The target was the regulatory protein RecX from Leyella lascolaii.

Target sequence: MAQLKNMTEEQALRRLAAMCSKAEHSSGEVDAKMRSWQMDDGARTRVAERLRSAGYVDDARFCRSFVHDKMEFDKWGRRKIETALYRKGVSRDIYAPVLDSISDSEYAEALRPMLEAKRRNTKARSDYELNAKLIKYALSRGYGMNIIRMCLDTDACPDTDGSDEDFF

Starting minibinder sequence: ESIEDLGLSVEELIDIAYFIIIKAYDAEEDGDEDGEGLDAKDPRVVKIIRELIRALRKYPSKDARVLVKALAELL

Predicted starting complex, target first:
């Protein structure tokens, strides 16, 4: 019991500082780690402030790094990036300006090669069926229809001319 | 408790649809993720998807219709 209580704020700070030195982490990720160590609210708050004041944790810096990595290497669309940032405890006040600085054309440039590769590896009986599969794929990667239309001809988008049987 | 009872705007319904689609496919297709997909077999999730489909069908938008198709494929 006494040894477990000696996993203290100083021990937590040292371990979290080491973790943050190896890769960027959000304040939400750091808090989740401290919760897994069963630290109380006061202790978590004090350690988080020490990490922040020492520069180990900076949610704006984390956000810029995260957005860059996810767009460049994982080719995530905006909606998927937003979902992940929210879950990592990055506030909208921090991530909205970062994501708003990225143009629709930048997302389209990331998506277009993905759709070309997916097209080559997708069997479909018609252009309509092919485009429906490509749209589903892009939606799953976090791209909205505005970006998807930029990468596909607007005439190629599935339309809703009254055939409801495809929905059931 | 129903989605239709919440008085959500079409924009909010669309945002929820994107969220569900993204999280459902995290569990099925993406092998290098945050690792927390949405279980589309969970009866609570199925109920939400069906209600969302019904709510979105009230809007004659091409975007809403595409999302309805994607949601229906999860069922």
């Amino acid at each position: 019991m006494a040894q477990l209580k000696n996993m203290t704020e100083e021990q937590a700070l040292r371990r979290l500082a080491a973790m943050c030195s190896k890769a960027e982490h959000s304040s939400g990720e750091v808090d989740a780690k401290m919760r897994s160590w069963q630290m109380d609210d006061g202790a978590r708050t004090r350690v988080a402030e020490r990490l922040r004041s020492a520069g180990y944790v900076d949610d704006a810096r984390f956000c810029r790094s995260f957005v860059h990595d996810k767009m460049e290497f994982d080719k995530w669309g905006r909606r998927k990036i937003e979902t992940a940032l929210y879950r990592k405890g990055v506030s909208r006040d921090i991530y909205a300006p970062v994501l708003d600085s990225i143009s629709d054309s930048e997302y389209a440039e990331a998506l277009r090669p993905m759709l070309e590769a997916k097209r080559r590896n997708t069997k479909a009986r018609s252009d309509y069926e092919l485009n429906a599969k490509l749209i589903k794929y892009a939606l799953s990667r976090g791209y909205g229809m505005n970006i998807i239309r930029m990468c596909l001809d607007t005439d190629a988008c599935p339309d809703t001319d009254g055939s409801d049987e495809d929905f059931f | 408790e129903s989605i239709e009872d919440l008085g959500l705007s079409v924009e909010e319904l669309i945002d929820i649809a994107y969220f569900i689609i993204i999280k459902a496919y995290d569990a099925e297709e993406d092998g290098d993720e945050d690792g927390e997909g949405l279980d589309a077999k969970d009866p609570r999730v199925v109920k939400i998807i069906r209600e969302l489909i019904r709510a979105l069908r009230k809007y004659p938008s091409k975007d809403a219709r595409v999302l309805v198709k994607a949601l229906a494929e999860l069922l």

All structures and binding outcomes described here were predicted by computation, and none was measured.

## Step 1: A70V

Introduced into the starting binder, A70V was a large improvement for predicted binding. In helix 3 of the binder, alanine had only grazed target L139. Valine rested against target F168, and the neighbouring binder residue K69 gained a salt bridge to target D164. A somewhat larger nonpolar side chain probably filled space that a methyl group had left open. This design became the template, the best design so far and the basis for further substitutions.

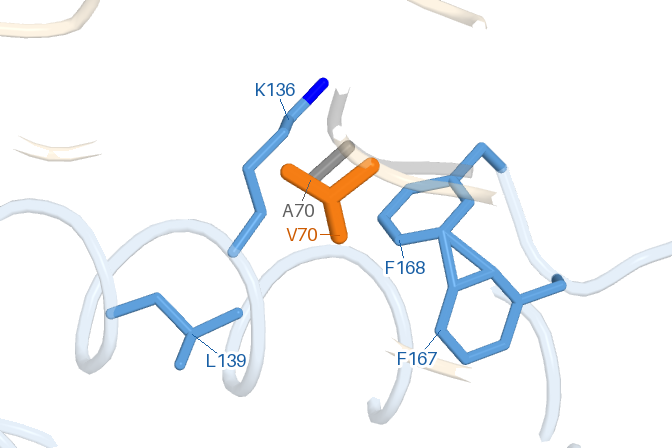
A70V near target K136, L139, F167 and F168, with the old side chain in gray, the new one in orange and target residues in blue. Here and below, any dashes link polar atoms that lie close in one sampled model; the discussion ignores those that don't recur across predictions.

## Step 2: E11Q, D34F, S61D and K69R

Relative to the template, E11Q, D34F, S61D and K69R together made the modelled interaction stronger, and all were kept. The binder shifted on the target. Its R69 retained lysine's salt bridge to target D164 and contact with F167, while exchanging contact with F168 for a hydrogen bond to Y128.

The other binder positions had lacked stable partners. Now Q11 in helix 1 brushed target R79 and loop residue F34 brushed target R87, while loop residue D61 remained free. Arginine's longer reach may have helped, but no single substitution could be credited.

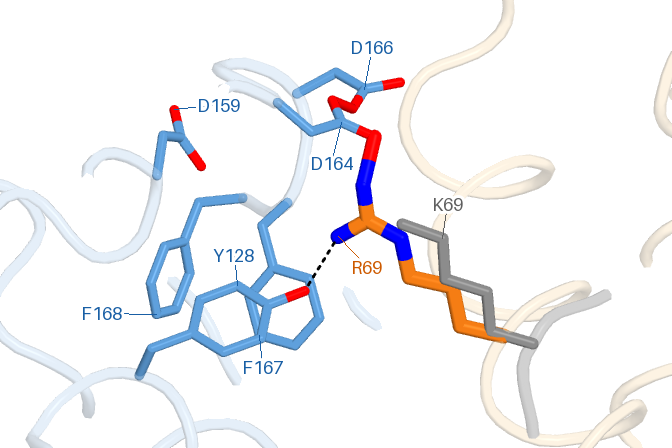
K69R with target Y128, D164, F167 and F168.

## Step 3: R65N and V70M

Within helix 3 of the binder, R65N and V70M strongly disfavored predicted binding and were discarded. N65 lost arginine's light contact with target D166. M70 lay against target K136 and L139, as the template's valine did, and also reached F168. Methionine may have been too long or flexible for this space, although the loss of arginine near the target's acidic tail could also have been responsible.

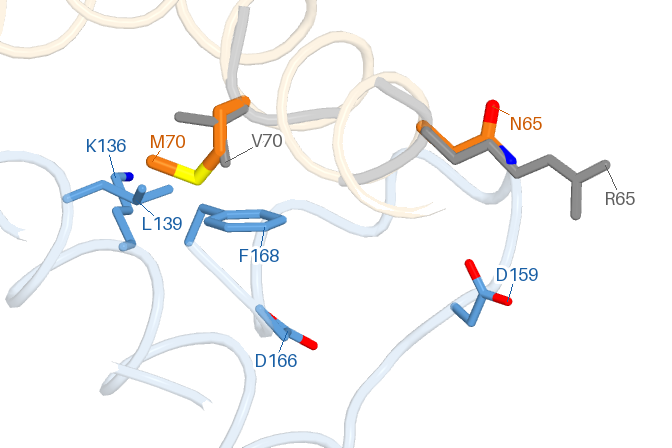
V70M and R65N with target K136, L139, D166 and F168.

## Step 4: E29W

The substitution E29W made little difference to computed binding, and the template stood. Glutamate in this binder loop had formed a salt bridge with target R141, whereas tryptophan found no lasting partner. Binder E28 took over the bridge, which may have offset the loss.

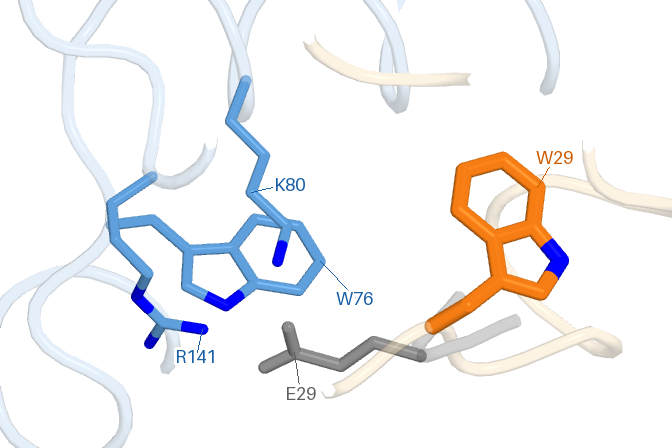
E29W with target W76, K80 and R141.

## Step 5: Y25A and D26A

For Y25A and D26A, the predicted consequence for complex formation was a gain, and both entered the template. In binder helix 1, Y25 had leaned on target K136 and S140, and alanine kept only the S140 contact. Binder A26 gave up aspartate's salt bridge to target K80. These losses did not explain the gain, but binder F34 now met target A84, so the smaller side chains may have let the loop settle closer.

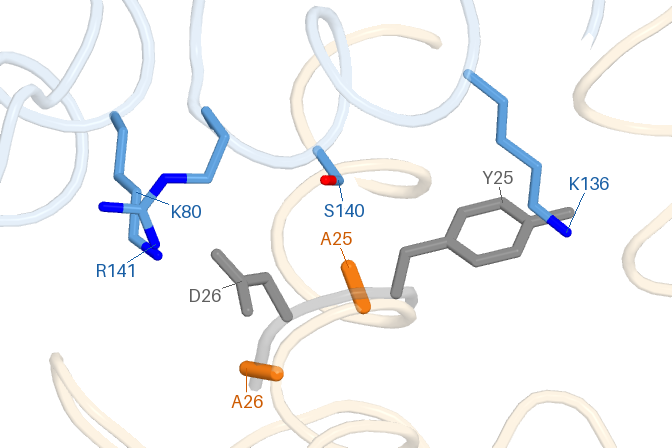
Y25A and D26A with target K80, K136, S140 and R141.

## Step 6: V66I and E73D

Introduced into binder helix 3, V66I and E73D were a neutral change for predicted binding and were not retained. Isoleucine covered target M145 and F167 just as valine had, so its extra carbon found no new partner. The shorter D73 only skimmed target K136, with which glutamate had formed a salt bridge.

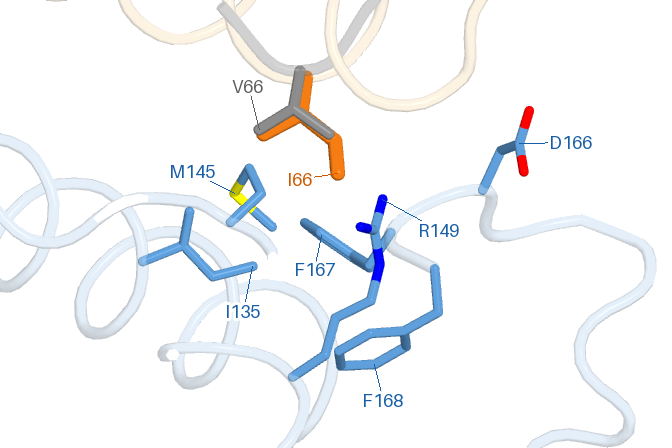
V66I with target I135, M145, R149 and F167.

## Step 7: F19I and E73D

Compared with the template, F19I and E73D made the modelled interaction neither stronger nor weaker, and neither was adopted. In binder helix 1, F19 had rested on target T83, which isoleucine scarcely reached. Binder D73 this time preserved the salt bridge to target K136, suggesting that the shorter acid could still span the gap.

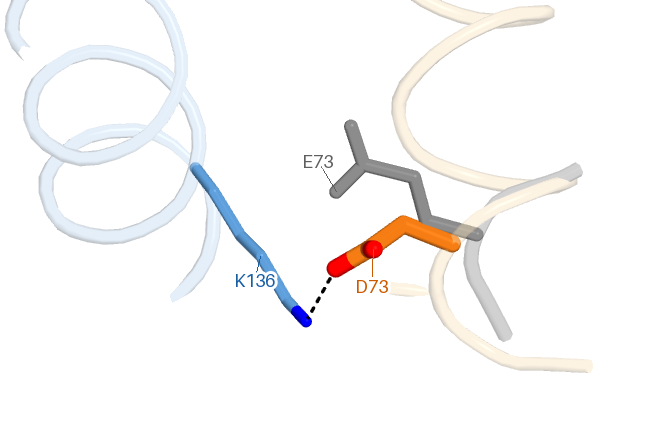
E73D with target K136.

## Step 8: E73D

On its own, E73D had a neutral influence on predicted binding, leaving the template unchanged. Aspartate again paired with target K136 as glutamate had, and binder K62 gained contact with target F168. Either acidic side chain appeared adequate opposite the target's lysine.

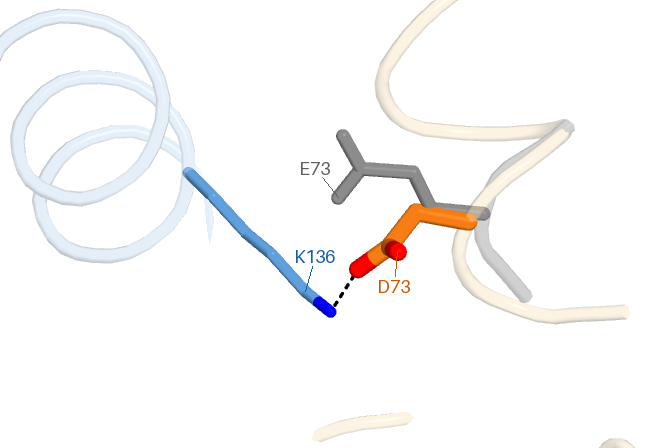
E73D beside target K136.

## Step 9: D15N

The substitution D15N was of little consequence for computed binding and was not carried forward. In binder helix 1, aspartate's salt bridge to target R79 became a hydrogen bond from asparagine. Elsewhere, binder E33 met target F66. A neutral hydrogen-bond acceptor of similar size apparently served the arginine about as well as a charged one.

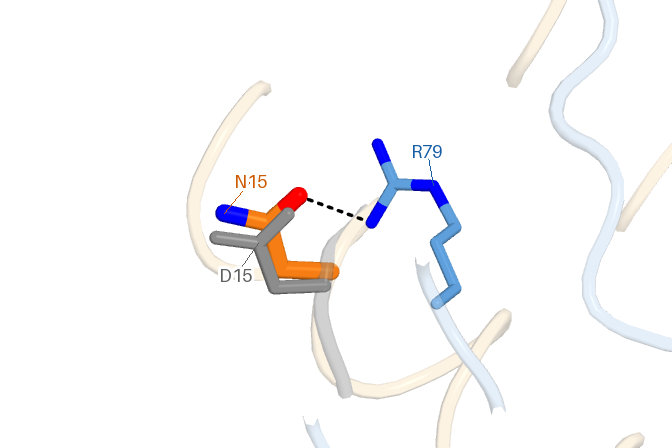
D15N with target R79.

## Step 10: F19I

For F19I alone, the prediction was no appreciable difference in complex formation, so the template kept phenylalanine. Contact with target T83 again became marginal, while binder E33 reached target K70 and binder E36 formed a salt bridge with target R87. Either the ring contributed little or these new contacts compensated for it.

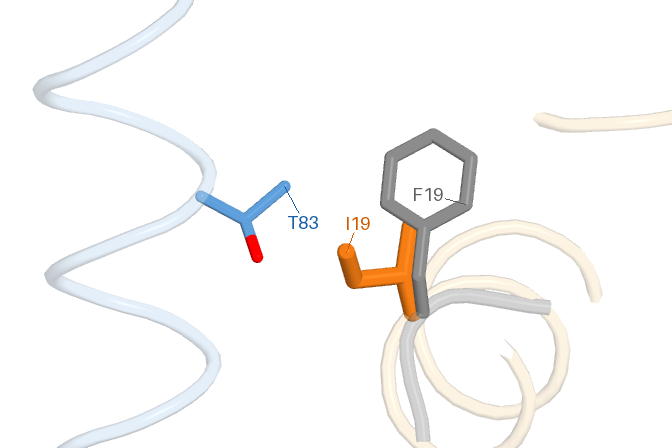
F19I with target T83.

## Step 11: I21V and F34W

Introduced together, I21V and F34W were a large setback for predicted binding and were dropped. The template's F34 nestled against target W76, K80, T83 and A84. Tryptophan kept K80 and T83 and made a backbone hydrogen bond with target R87, but lost W76 and A84. In binder helix 1, V21 still touched target L139, as isoleucine had. The larger ring may have fitted poorly, though thinner packing by valine could not be excluded.

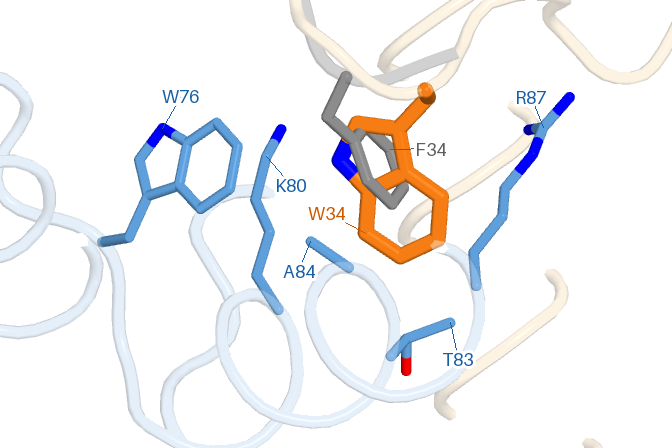
F34W with target W76, K80, T83, A84 and R87.

## Step 12: F19L, I21L, I22M and F34Y

Relative to the template, F19L, I21L, I22M and F34Y made the modelled interaction much weaker, and none was kept. In binder helix 1, L19 only grazed target T83, L21 stayed on target L139, and M22 held target R79 and K80 but traded G142 for S140. Binder Y34, like tryptophan before it, lost target A84 and gained a backbone hydrogen bond with R87.

Binder A25 and L67 also parted from target S140 and L139, respectively. The altered shapes seemed to disturb packing beyond their own positions, but the cost could not be assigned to one substitution.

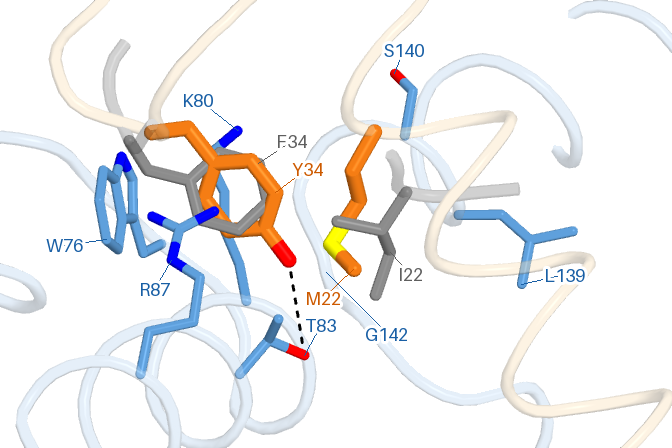
F34Y and I22M with target W76, K80, T83, R87, S140 and G142.

## Step 13: D15N, F19I, F34L and V66I

Within the binding region, D15N, F19I, F34L and V66I had a neutral influence on predicted binding, and the template was retained. Binder L34 preserved phenylalanine's contacts with target W76, K80, T83 and A84, suggesting that nonpolar fit mattered more there than aromaticity.

Binder N15 hydrogen-bonded to target R79 in place of the salt bridge, I19 loosened from target T83, and I66 kept target M145 but lost F167. In possible compensation, binder E33 met target K70, W76 and K88, and binder K62 no longer sat near the like charge of target R149.

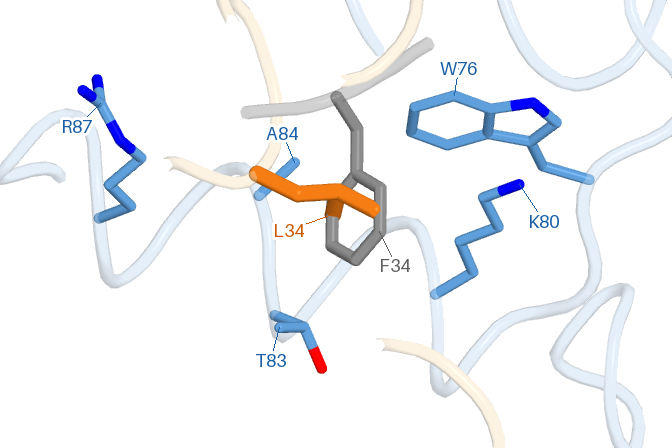
F34L with target W76, K80, T83, A84 and R87, the old binder superimposed on the new pose.

## Step 14: E36I

The substitution E36I left computed binding about the same and was set aside. Glutamate in the binder loop had only brushed target R87, and isoleucine made no persistent contact. Although binder E33 and K62 gained contacts with target K70 and F168, respectively, the new nonpolar side chain apparently had no target surface to cover.

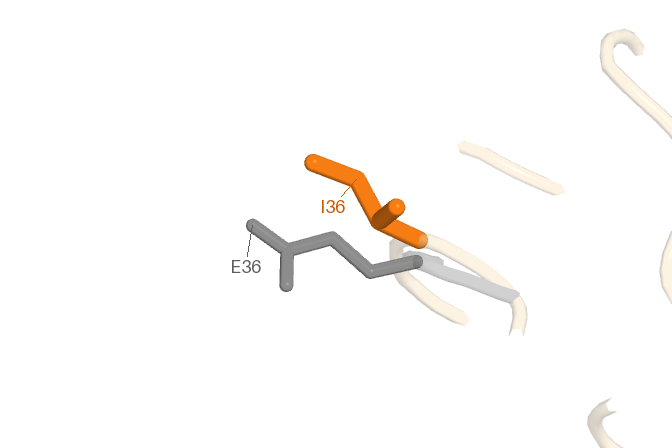
E36I, with no target residue near enough to be drawn.

## Step 15: V66I and E73I

For V66I and E73I, the predicted consequence for complex formation was a loss, and the pair was rejected. Binder I66 kept target M145 and exchanged F167 for I135, while binder I21 gained target S140. Binder I73 lay against target A132 and K136 but could not form glutamate's salt bridge. Because V66I had been neutral alongside E73D, the comparison pointed to isoleucine at position 73, probably through removal of the charge facing K136.

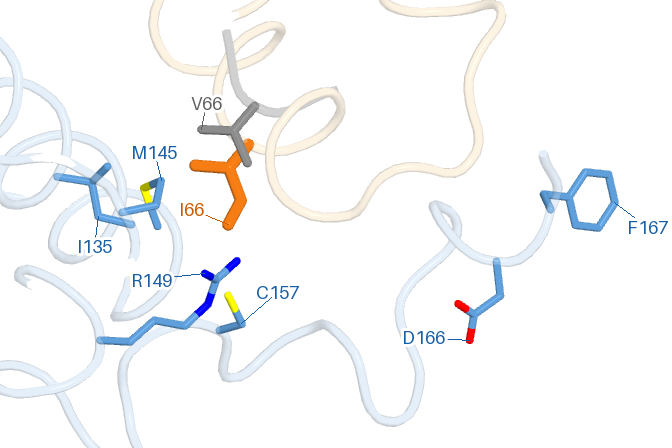
V66I with target I135, M145, R149 and F167.

## Step 16: Y18V, I21V, I22H and E29P

Introduced into the template, Y18V, I21V, I22H and E29P were a large setback for predicted binding and were not adopted. In binder helix 1, Y18 had spanned target R79, L139 and G144 and hydrogen-bonded to the backbone of M145, whereas valine reached only L139. Binder H22 kept target R79 and K80 but exchanged G142 for a hydrogen bond to the L139 backbone. Binder V21 touched target K136 as well as L139, and loop position 29 remained unengaged.

The binder shifted, bringing its V66 and V70 against target I135 and separating its D15, F19 and F34 from target R79, T83 and W76, respectively. Loss of the tyrosine was a plausible cause, but it was never tested alone.

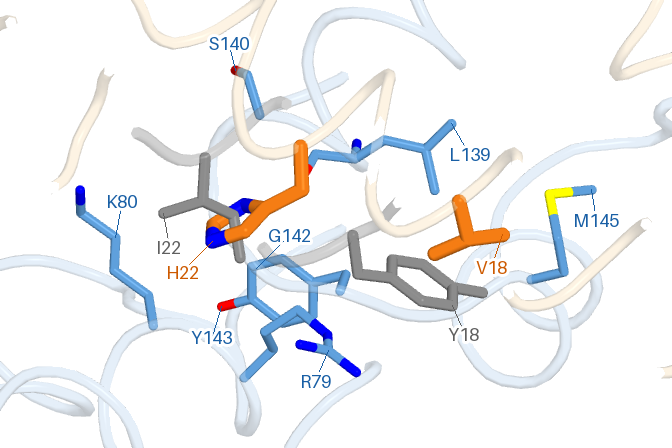
I22H and Y18V with target R79, K80, L139, G142 and M145.

## The resulting design

The best design was the template established in step 5, which carried E11Q, Y25A, D26A, D34F, S61D, K69R and A70V. It was predicted to bind far better than the starting binder, and its interface was modelled with confidence.

Final sequence: ESIEDLGLSVQELIDIAYFIIIKAAAAEEDGDEFGEGLDAKDPRVVKIIRELIRALRKYPDKDARVLVRVLAELL

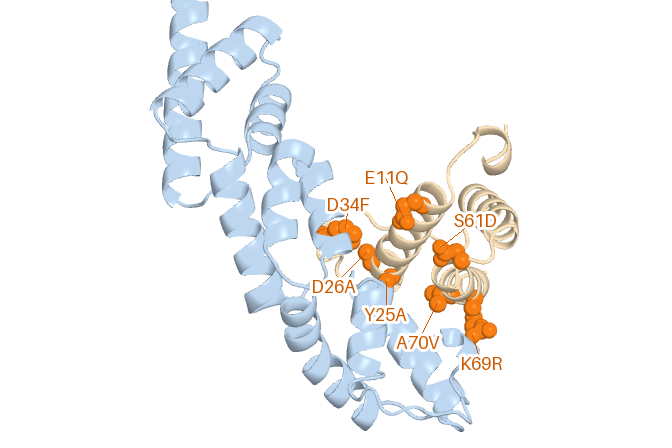
The whole final complex, with the target in pale blue, the binder in pale orange and side chains that differ from the start as orange spheres.

The predictions favored a binder that met RecX with nonpolar side chains from two helices and a loop. In helix 1, Y18, I21 and I22 covered the target surface around R79, K80, L139 and G142, and alanines at 25 and 26 were preferred as a pair. In helix 3, V66, L67 and V70 covered target M145, F167, L139 and K136, with valine in place of alanine at 70 giving the clearest individual gain. Loop position 34 suited phenylalanine or leucine against target W76, K80, T83 and A84.

Around this core, the models favored an acid at binder position 73 facing target K136, and paired binder D63 with target R149 and binder R69 with target Y128. They accepted aspartate or asparagine at binder position 15, and isoleucine at 19 or 66.

Nonpolar substitutions at binder positions 29 and 36 offered no predicted benefit, and isoleucine at 73 was disfavored. The predictions argued most strongly against combinations that put tryptophan or tyrosine at 34, joined methionine at 70 with the loss of R65, or reshaped the binder's Y18, I21 and I22.